# A Minibinder for Single-Stranded DNA-Binding Protein

The target was a single-stranded DNA-binding protein, a type of protein that protects exposed DNA strands during replication and repair. Its site consisted mainly of β-strands and adjoining loops, with hydrophobic patches set among charged side chains.

Target sequence: MNKVILVGRLAQDPEVRYTQTGKAVASFNLAVNRYVSQGQQQTDFIPIVAWERLAETCGNNLTKGQRILVEGRLQIRSYETADGQKRRVAEVVALSIEFLERKQTAAAGGGSGSSFDVSSIGSDVFPPEEEIPF

Starting binder, 68 residues in length: GSGGADEEIRLFLAANALLVEAVQQDDEALVERIVEEFPEDKREEFRRLLKKNYKMMMEFKKEMEAEQ

Modelled complex:
Amino acid sequence: MNKVILVGRLAQDPEVRYTQTGKAVASFNLAVNRYVSQGQQQTDFIPIVAWERLAETCGNNLTKGQRILVEGRLQIRSYETADGQKRRVAEVVALSIEFLERKQTAAAGGGSGSSFDVSSIGSDVFPPEEEIPF
Amino acid sequence: GSGGADEEIRLFLAANALLVEAVQQDDEALVERIVEEFPEDKREEFRRLLKKNYKMMMEFKKEMEAEQ
């Protein structure tokens, strides 16, 4: 079994790129606080990768600072530097992402429910498809 | 093609993961070493992207620490 579940905030806006065959990939780091001694917190940054439809969802809906739940798998990969050294990186390949934060801009946030607040719900009906203009 | 585009994406993803180390150590010079691992014709693009992301992550790190 290889399962990772994380709750944190985007440390940057997602970067979306497309493969030569047109598959989307999104990349960002998730900031996850870890309690240490005496009430202090330390921030861990965890690289997140999403593919295809989920990648486009990230690019269209997520920005720096938003709080999300990520379910995915841990991937360890090696790559070789230009000078021939091997390095290892760890990343989480997202299988699902859930929005956890209260919506701050009710009027601009798609207009459905106009003031829909996601900070306290486990099911996000946000932003509804009927609010997509065309 | 496909090997070149896919390899660029693999390097881009690795670079994003390597930024974590630079941010953790407050070591902006490590960002430049990461850039040097890219093909020469892509280095300027990736330098701008990685420096932007490094700055955003460092700012966010300070914000998270200030929140307690």
């Amino acid at each position: 079994m290889n399962k990772v579940i994380l709750v944190g905030r985007l440390a940057q806006d997602p970067e979306v790129r497309y493969t030569q065959t047109g598959k989307a990939v999104a990349s960002f780091n998730l900031a996850v606080n870890r309690y240490v001694s005496q009430g202090q917190q330390q921030t861990d940054f965890i690289p997140i990768v999403a593919w295809e439809r989920l990648a486009e969802t990230c690019g269209n809906n997520l920005t720096k600072g938003q709080r999300i739940l990520v379910e995915g798998r841990l991937q360890i990969r090696s790559y070789e530097t230009a000078d021939g050294q091997k390095r290892r990186v760890a990343e989480v390949v997202a299988l699902s992402i859930e929005f956890l934060e209260r919506k701050q801009t009710a009027a601009a946030g798609g207009g459905s429910g106009s003031s829909f607040d996601v900070s306290s719900i486990g099911s996000d009906v946000f932003p509804p498809e009927e609010e997509i203009p065309f | 093609g496909s090997g070149g585009a896919d390899e660029e994406i693999r390097l881009f993803l690795a670079a994003n993961a390597l930024l974590v180390e630079a941010v953790q150590q407050d070591d902006e010079a490590l960002v430049e070493r990461i850039v040097e691992e890219f093909p020469e014709d892509k280095r300027e693009e990736f330098r701008r992207l990685l420096k932007k992301n490094y700055k955003m992550m460092m700012e966010f790190k300070k914000e998270m620490e200030a929140e307690q």

The binder's first helix lay across target Val25, Val49, Pro47, Val89 and Phe45. Its second helix reached target Tyr79 and Arg87, and its third ran past target Glu15, Gln12 and Lys64. All structures and binding outcomes described here came from computation, not from experiment. Each mutant was built on, and compared with, the working design, meaning the best design up to that point.

## 1. E37N

E37N was predicted to be tolerated. Binder Glu37, in the second helix, had formed a hydrogen bond to target Tyr79 and a salt bridge to Arg87. Asparagine lost both but stayed against target Thr81 and bonded to the Ala82 backbone, which may have compensated. The mutation was not retained.

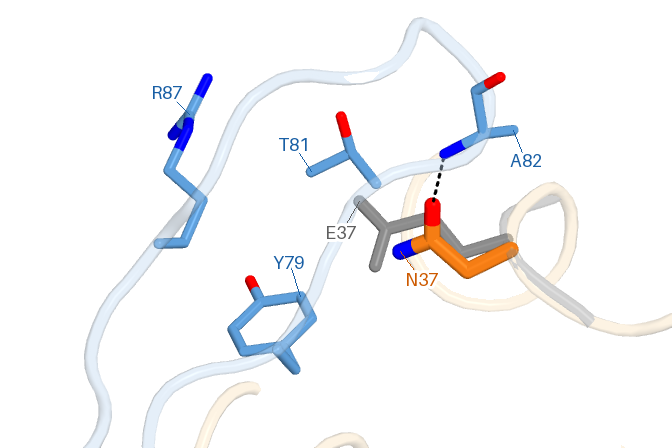
E37N beside target Tyr79, Thr81, Ala82 and Arg87, with the old side chain gray, the new one orange and target residues blue. The close-ups each come from a single predicted structure, whose polar contacts are dashed; the text goes by what most predictions agree on, which may be fewer bonds.

## 2. L13Y and E37H

Together, L13Y and E37H were predicted to be severely damaging. In the first helix, Tyr13 kept leucine's contacts with target Val25 and Val49 and added hydrogen bonds to the Glu15 and Val25 backbones. Binder His37 still bonded to target Tyr79 but lacked the Arg87 salt bridge. Binder Phe12 and Val20 lost contact with target Ser27 and Pro47, respectively. The bulky tyrosine may have shifted the helix, although neither mutation was tested alone.

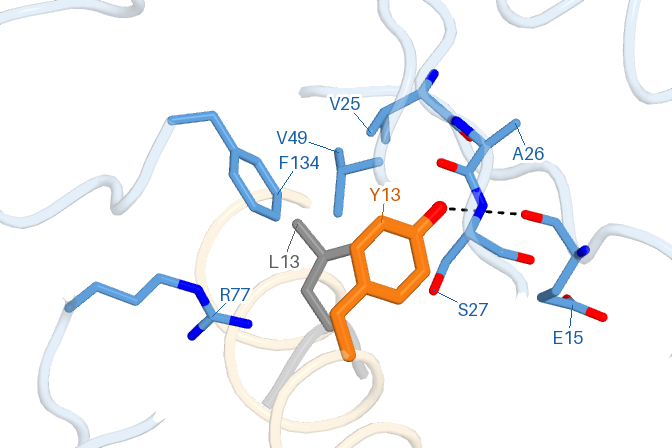
L13Y among target Glu15, Val25, Ala26, Ser27 and Val49.

## 3. E36F

Predicted binding was essentially unchanged by E36F. Both side chains at this second-helix position only grazed target Ala82, so the ring apparently had little to bury itself against. A new salt bridge from binder Glu21 to target Arg87 brought no clear benefit, and the working design stood.

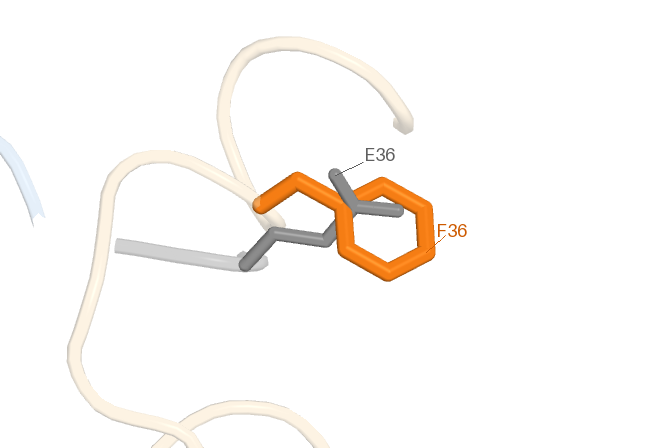
E36F, with no target residue close enough to be drawn.

## 4. M56H

The M56H mutant was predicted to bind about as well as the working design and was set aside. In the third helix, histidine remained against target Lys64 but lost methionine's contact with target Gln12 and a backbone hydrogen bond to Lys64. Those interactions seemed dispensable.

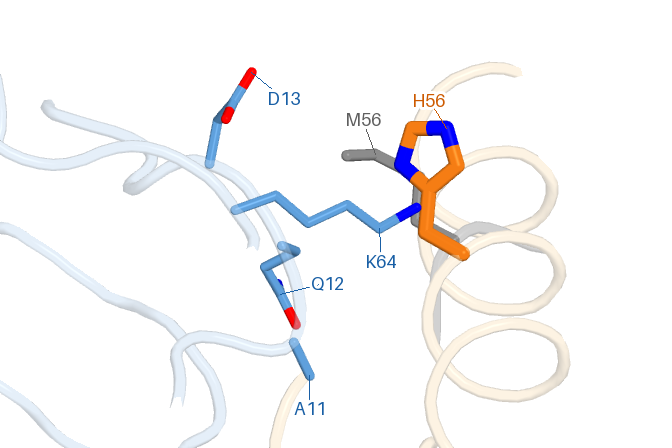
M56H near target Ala11, Gln12, Asp13 and Lys64.

## 5. L18P

L18P was predicted to destabilize the complex. Binder Leu18 had rested on target Tyr79 and Val89, whereas proline scarcely reached the target. Binder Asn16 also lost hydrogen bonds to target Gln12 and Asn29. Proline lacks the amide hydrogen that a helix needs, so it probably distorted the first helix as well as removing hydrophobic contact.

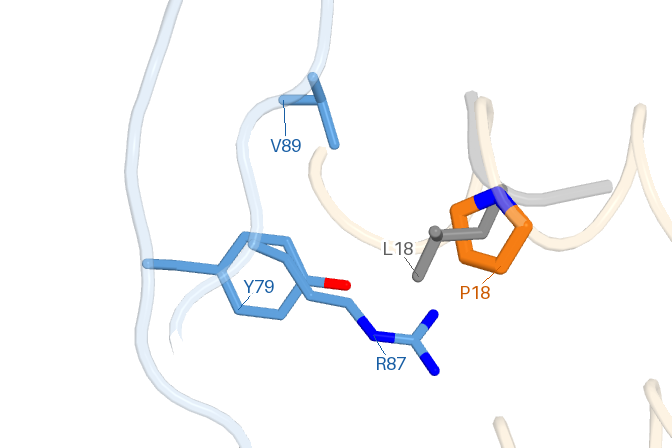
L18P facing target Tyr79, Arg87 and Val89.

## 6. A5I and L13K

The pair A5I and L13K was predicted to be tolerated. Ile5, in the binder's opening loop, added target Thr19 to an existing Gln20 contact. Binder Lys13 left target Val25, kept Val49, and gained a salt bridge to Glu91 and a hydrogen bond to the Phe134 backbone. Repulsion from nearby target Arg77 may have offset these gains. Neither mutation was kept.

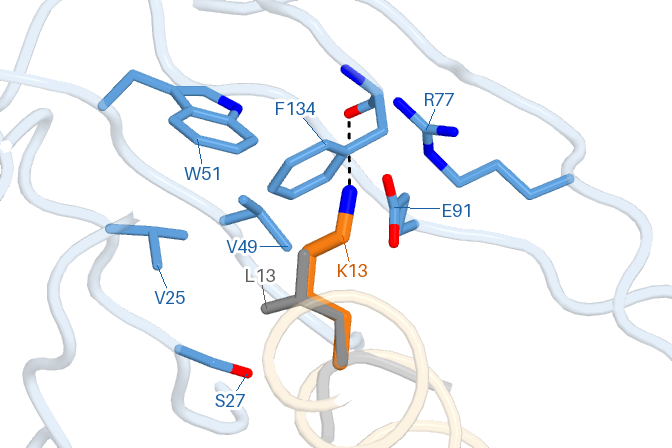
L13K among target Val25, Val49, Arg77, Glu91 and Phe134.

## 7. S2E and M64V

S2E with M64V had little predicted effect and was not carried forward. The backbone of binder Glu2 gained a hydrogen bond to target Gln20. Late in the third helix, the shorter Val64 gave up methionine's contact with target Ala31. These peripheral changes may have been minor or may have cancelled.

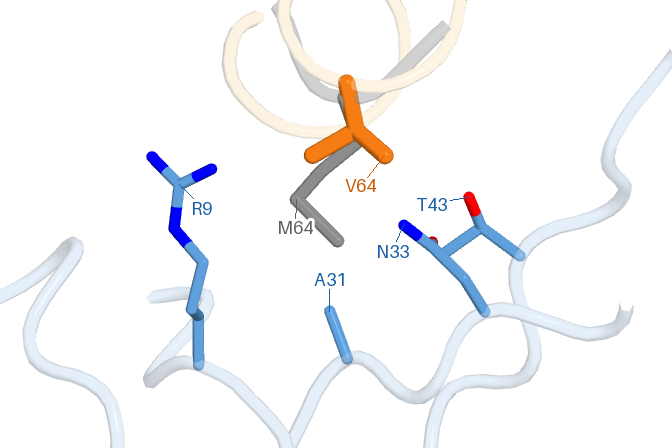
M64V near target Arg9, Ala31, Asn33 and Thr43.

## 8. L49R

L49R was predicted to be neutral. Leu49, in the binder's third helix, had lain against target Glu15, and arginine made this a salt bridge. It also brought positive charge near target Arg17, which lost its bridge to binder Glu45. Attraction and repulsion plausibly balanced, and leucine stayed.

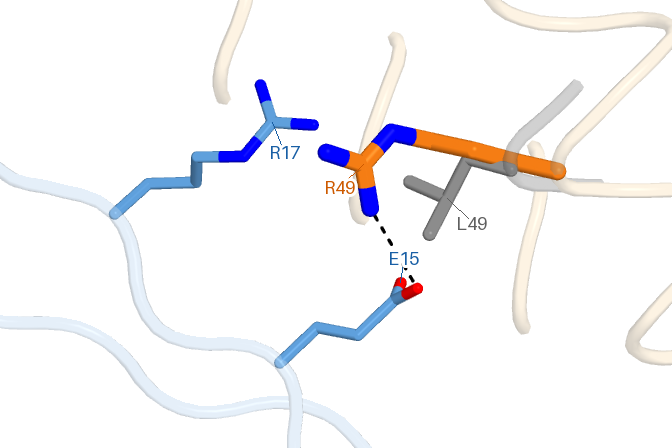
L49R beside target Glu15 and Arg17.

## 9. V23E

V23E was predicted to be tolerated. Like valine, glutamate at this first-helix position touched target Phe45, presumably through its methylene groups. Hydrogen bonds were lost elsewhere, including that from binder Glu37 to target Tyr79, without evident cost. The starting sequence remained the working design.

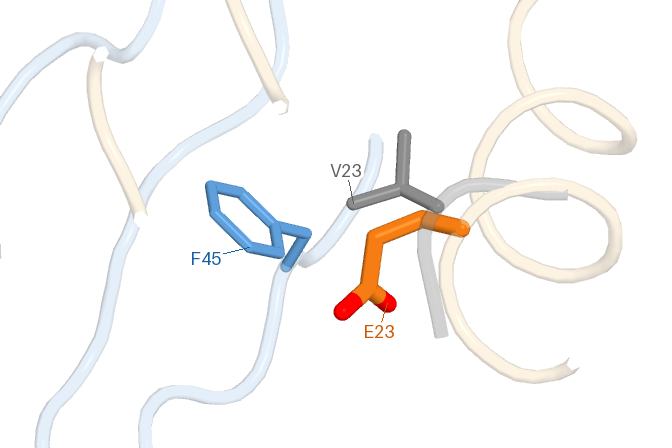
V23E against target Phe45.

## 10. G4L

The G4L mutant was predicted to bind more tightly and became the working design. Gly4, in the binder's opening loop, had made no lasting contact. Leucine lay against target Arg17, and its backbone hydrogen-bonded to those of target Tyr18 and Gln20. Replacing flexible glycine probably helped the loop settle along the target strand. Binder Asn53 also gained a hydrogen bond to target Glu15, while binder Glu45 lost its salt bridge to target Arg17.

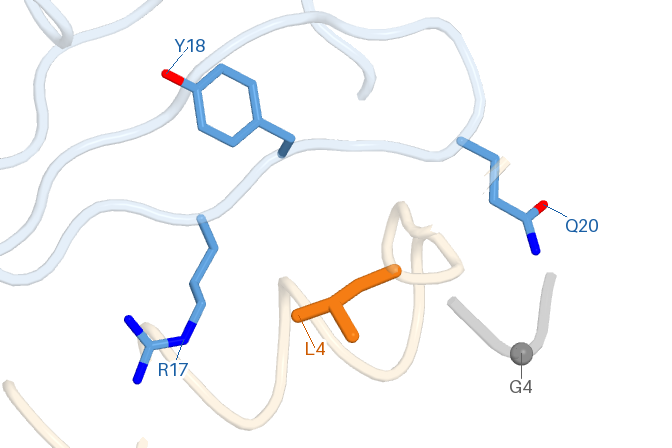
G4L near target Arg17, Tyr18 and Gln20, with the old binder laid onto the new pose.

## 11. A14V

A14V left predicted binding about the same and was not adopted. In the first helix, valine kept alanine's contact with target Tyr79 and also reached Arg77. However, binder Arg10 came near that like-charged arginine and binder Leu13 parted from target Phe134, perhaps cancelling the gain.

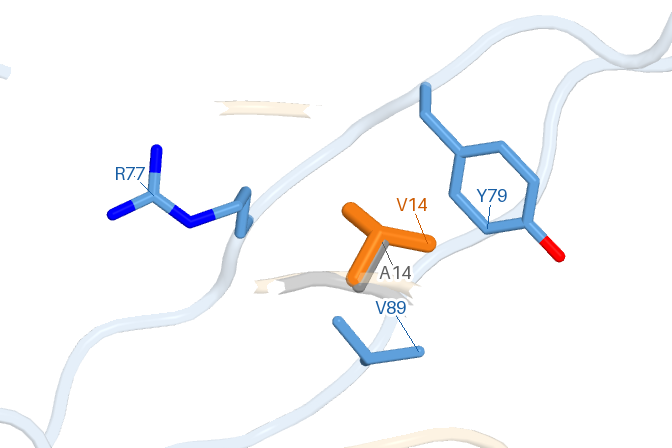
A14V facing target Arg77, Tyr79 and Val89.

## 12. F38M

F38M was predicted to be tolerated. In the loop after the binder's second helix, both residues merely brushed target Ala82, suggesting that the aromatic ring contributed little to recognition. The working design kept phenylalanine.

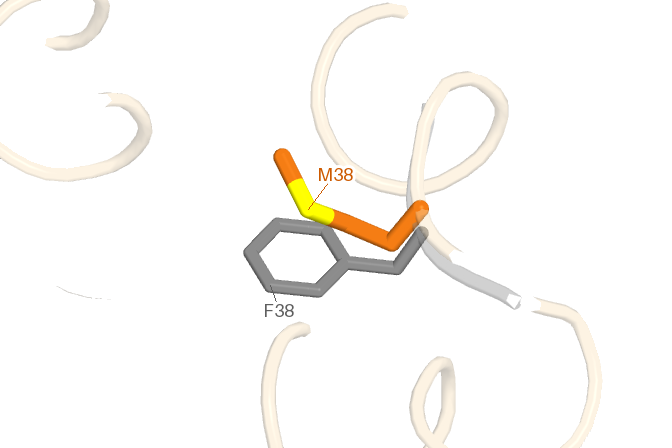
F38M, with no target residue near enough to appear.

## 13. P39M

P39M was predicted to diminish binding. Proline, in the same binder loop, had only skimmed target Ala82, and methionine found no steady partner, so direct contacts explained little. Binder Glu37 lost its hydrogen bond to target Tyr79, but that loss had been tolerated before. Proline's rigidity may have helped to shape the loop.

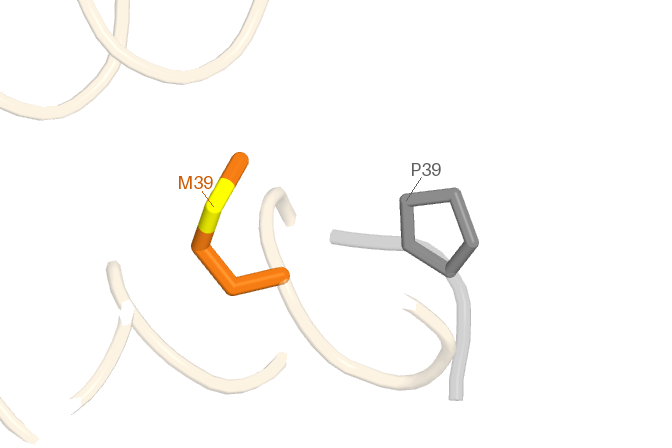
P39M, with the old binder laid onto the new pose and no target residue within drawing range.

## 14. D6E and N16M

In combination, D6E and N16M were predicted to stabilize the complex, and both first-helix mutations joined the working design. The longer Glu6 settled against target Pro133 and Phe134, which aspartate had hardly reached. Binder Met16 exchanged hydrogen bonds to target Gln12 and Ser27 for packing against Glu15 and Ser27, keeping its backbone bond to Asn29. Binder Asn53 now bonded to target Gln12, and binder Gln24 engaged target Thr43 and Phe45. Broader packing may have outweighed the lost bonds, but neither mutation could be credited separately.

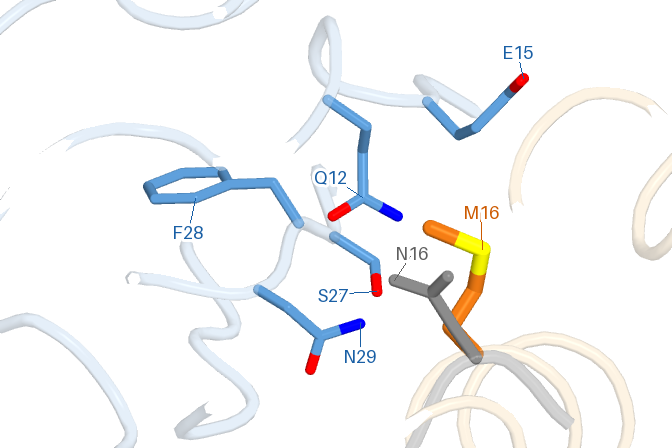
N16M among target Gln12, Glu15, Ser27, Phe28 and Asn29.

## 15. L4F and E63K

L4F with E63K was predicted to be neutral, and neither was retained. Binder Phe4 reproduced leucine's contact with target Arg17 and both backbone bonds, suggesting that either hydrophobic residue could serve. Binder position 63 lost only a glancing contact with target Lys64, and binder Glu67 lost its salt bridge to target Arg9.

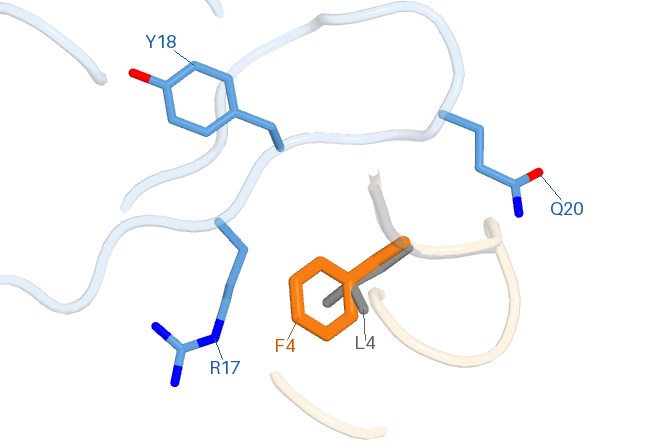
L4F beside target Arg17, Tyr18 and Gln20.

## 16. L49Y

The L49Y mutant was predicted to bind far more weakly. Tyrosine still touched target Glu15, but that glutamate lost its contact with binder Met16 and its salt bridge to binder Lys52. Flexible arginine had been tolerated here in an earlier working design, so the broad, rigid ring may have crowded its neighbors.

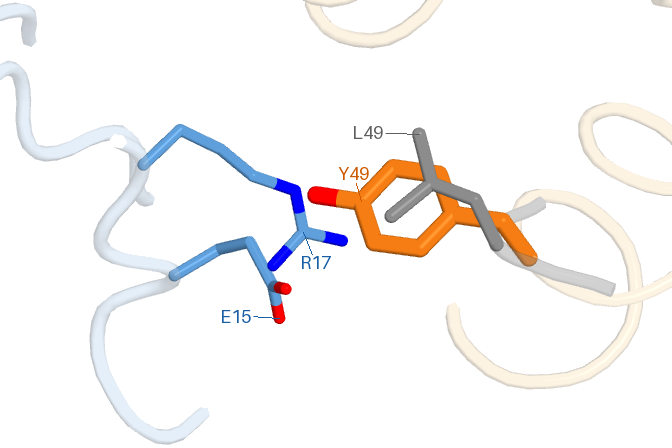
L49Y near target Glu15 and Arg17.

## 17. K61I

K61I made no appreciable difference to predicted binding and was not kept. In the third helix, isoleucine met target Phe45 as lysine had, implying that the charge was unnecessary. Binder Phe60 gained contact with that ring while binder Val23 lost it, one of several exchanges that may have balanced.

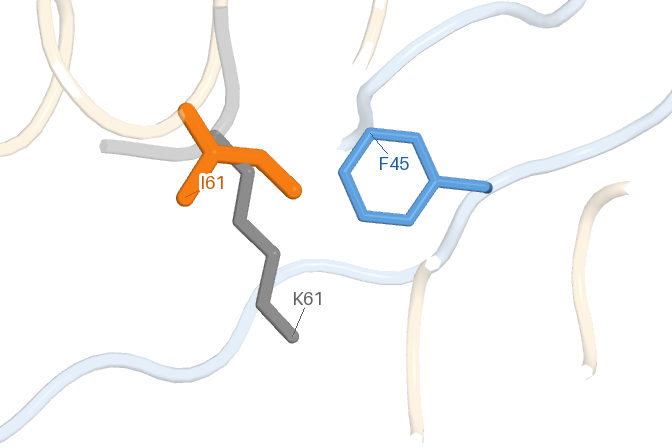
K61I against target Phe45.

## 18. M57E and M64N

M57E with M64N was predicted to be severely damaging. In the third helix, Met57 had nestled among target Ala11, Gln12, Asn29 and Phe45, while binder Met64 touched target Thr43. The mutant could not be placed reliably, so its contacts were unknown. Burying a charge at position 57 was a plausible cause, though the two mutations were not separated.

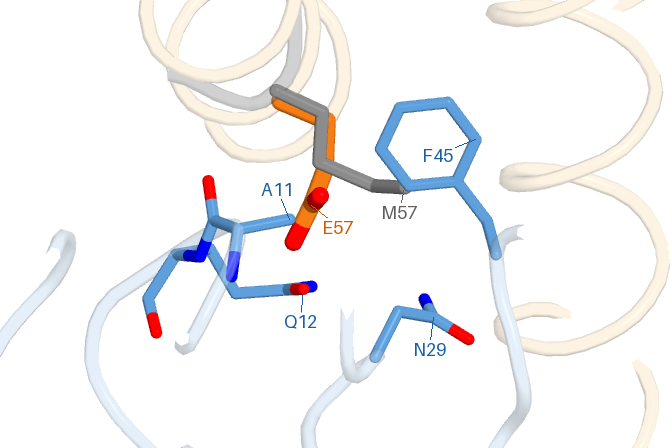
M57E near target Ala11, Gln12, Asn29 and Phe45, with the mutant laid onto the earlier design's pose.

## The final design

The best design carried G4L, D6E and N16M. Its interface was modelled with confidence, and it was predicted to bind far more tightly than the starting binder.

Final sequence: GSGLAEEEIRLFLAAMALLVEAVQQDDEALVERIVEEFPEDKREEFRRLLKKNYKMMMEFKKEMEAEQ

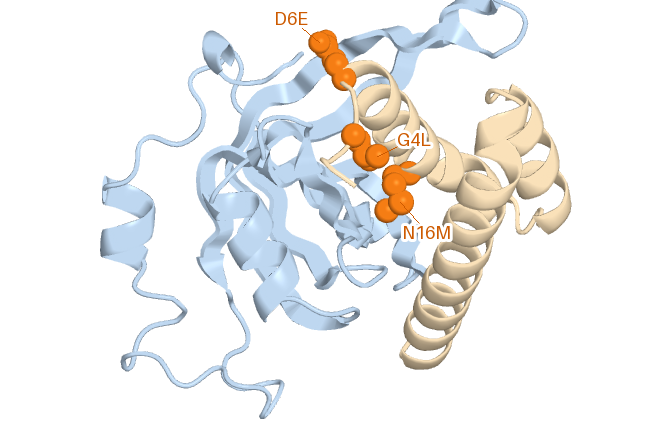
The whole final complex, with the target pale blue, the binder pale orange and side chains that differ from the start as orange spheres.

## What the target asked of a binder

The predictions favored a largely hydrophobic first-helix face, with binder Phe12, Leu13, Ala17, Leu18 and Val20 spread over the target's strands, supported by Met57 and Phe60 from the third helix. They also favored a large hydrophobic residue at binder position 4, against target Arg17, with its backbone paired to target Tyr18 and Gln20. Binder Glu6 and Met16 were favored as a pair. Around target Glu15, the preferred arrangement combined packing from binder Met16 and Leu49 with polar bonds from binder Lys52 and Asn53.

Binder positions 14, 23, 36, 37, 38, 56 and 61 each accepted a single substitution without predicted gain, and new salt bridges near like charges brought no advantage. The predictions argued against proline at binder position 18, loss of the loop proline at 39, and tyrosine at 49. Less certainly, because they were tried only in pairs, they disfavored tyrosine at 13 with histidine at 37, and charged or polar replacements for the methionines at 57 and 64.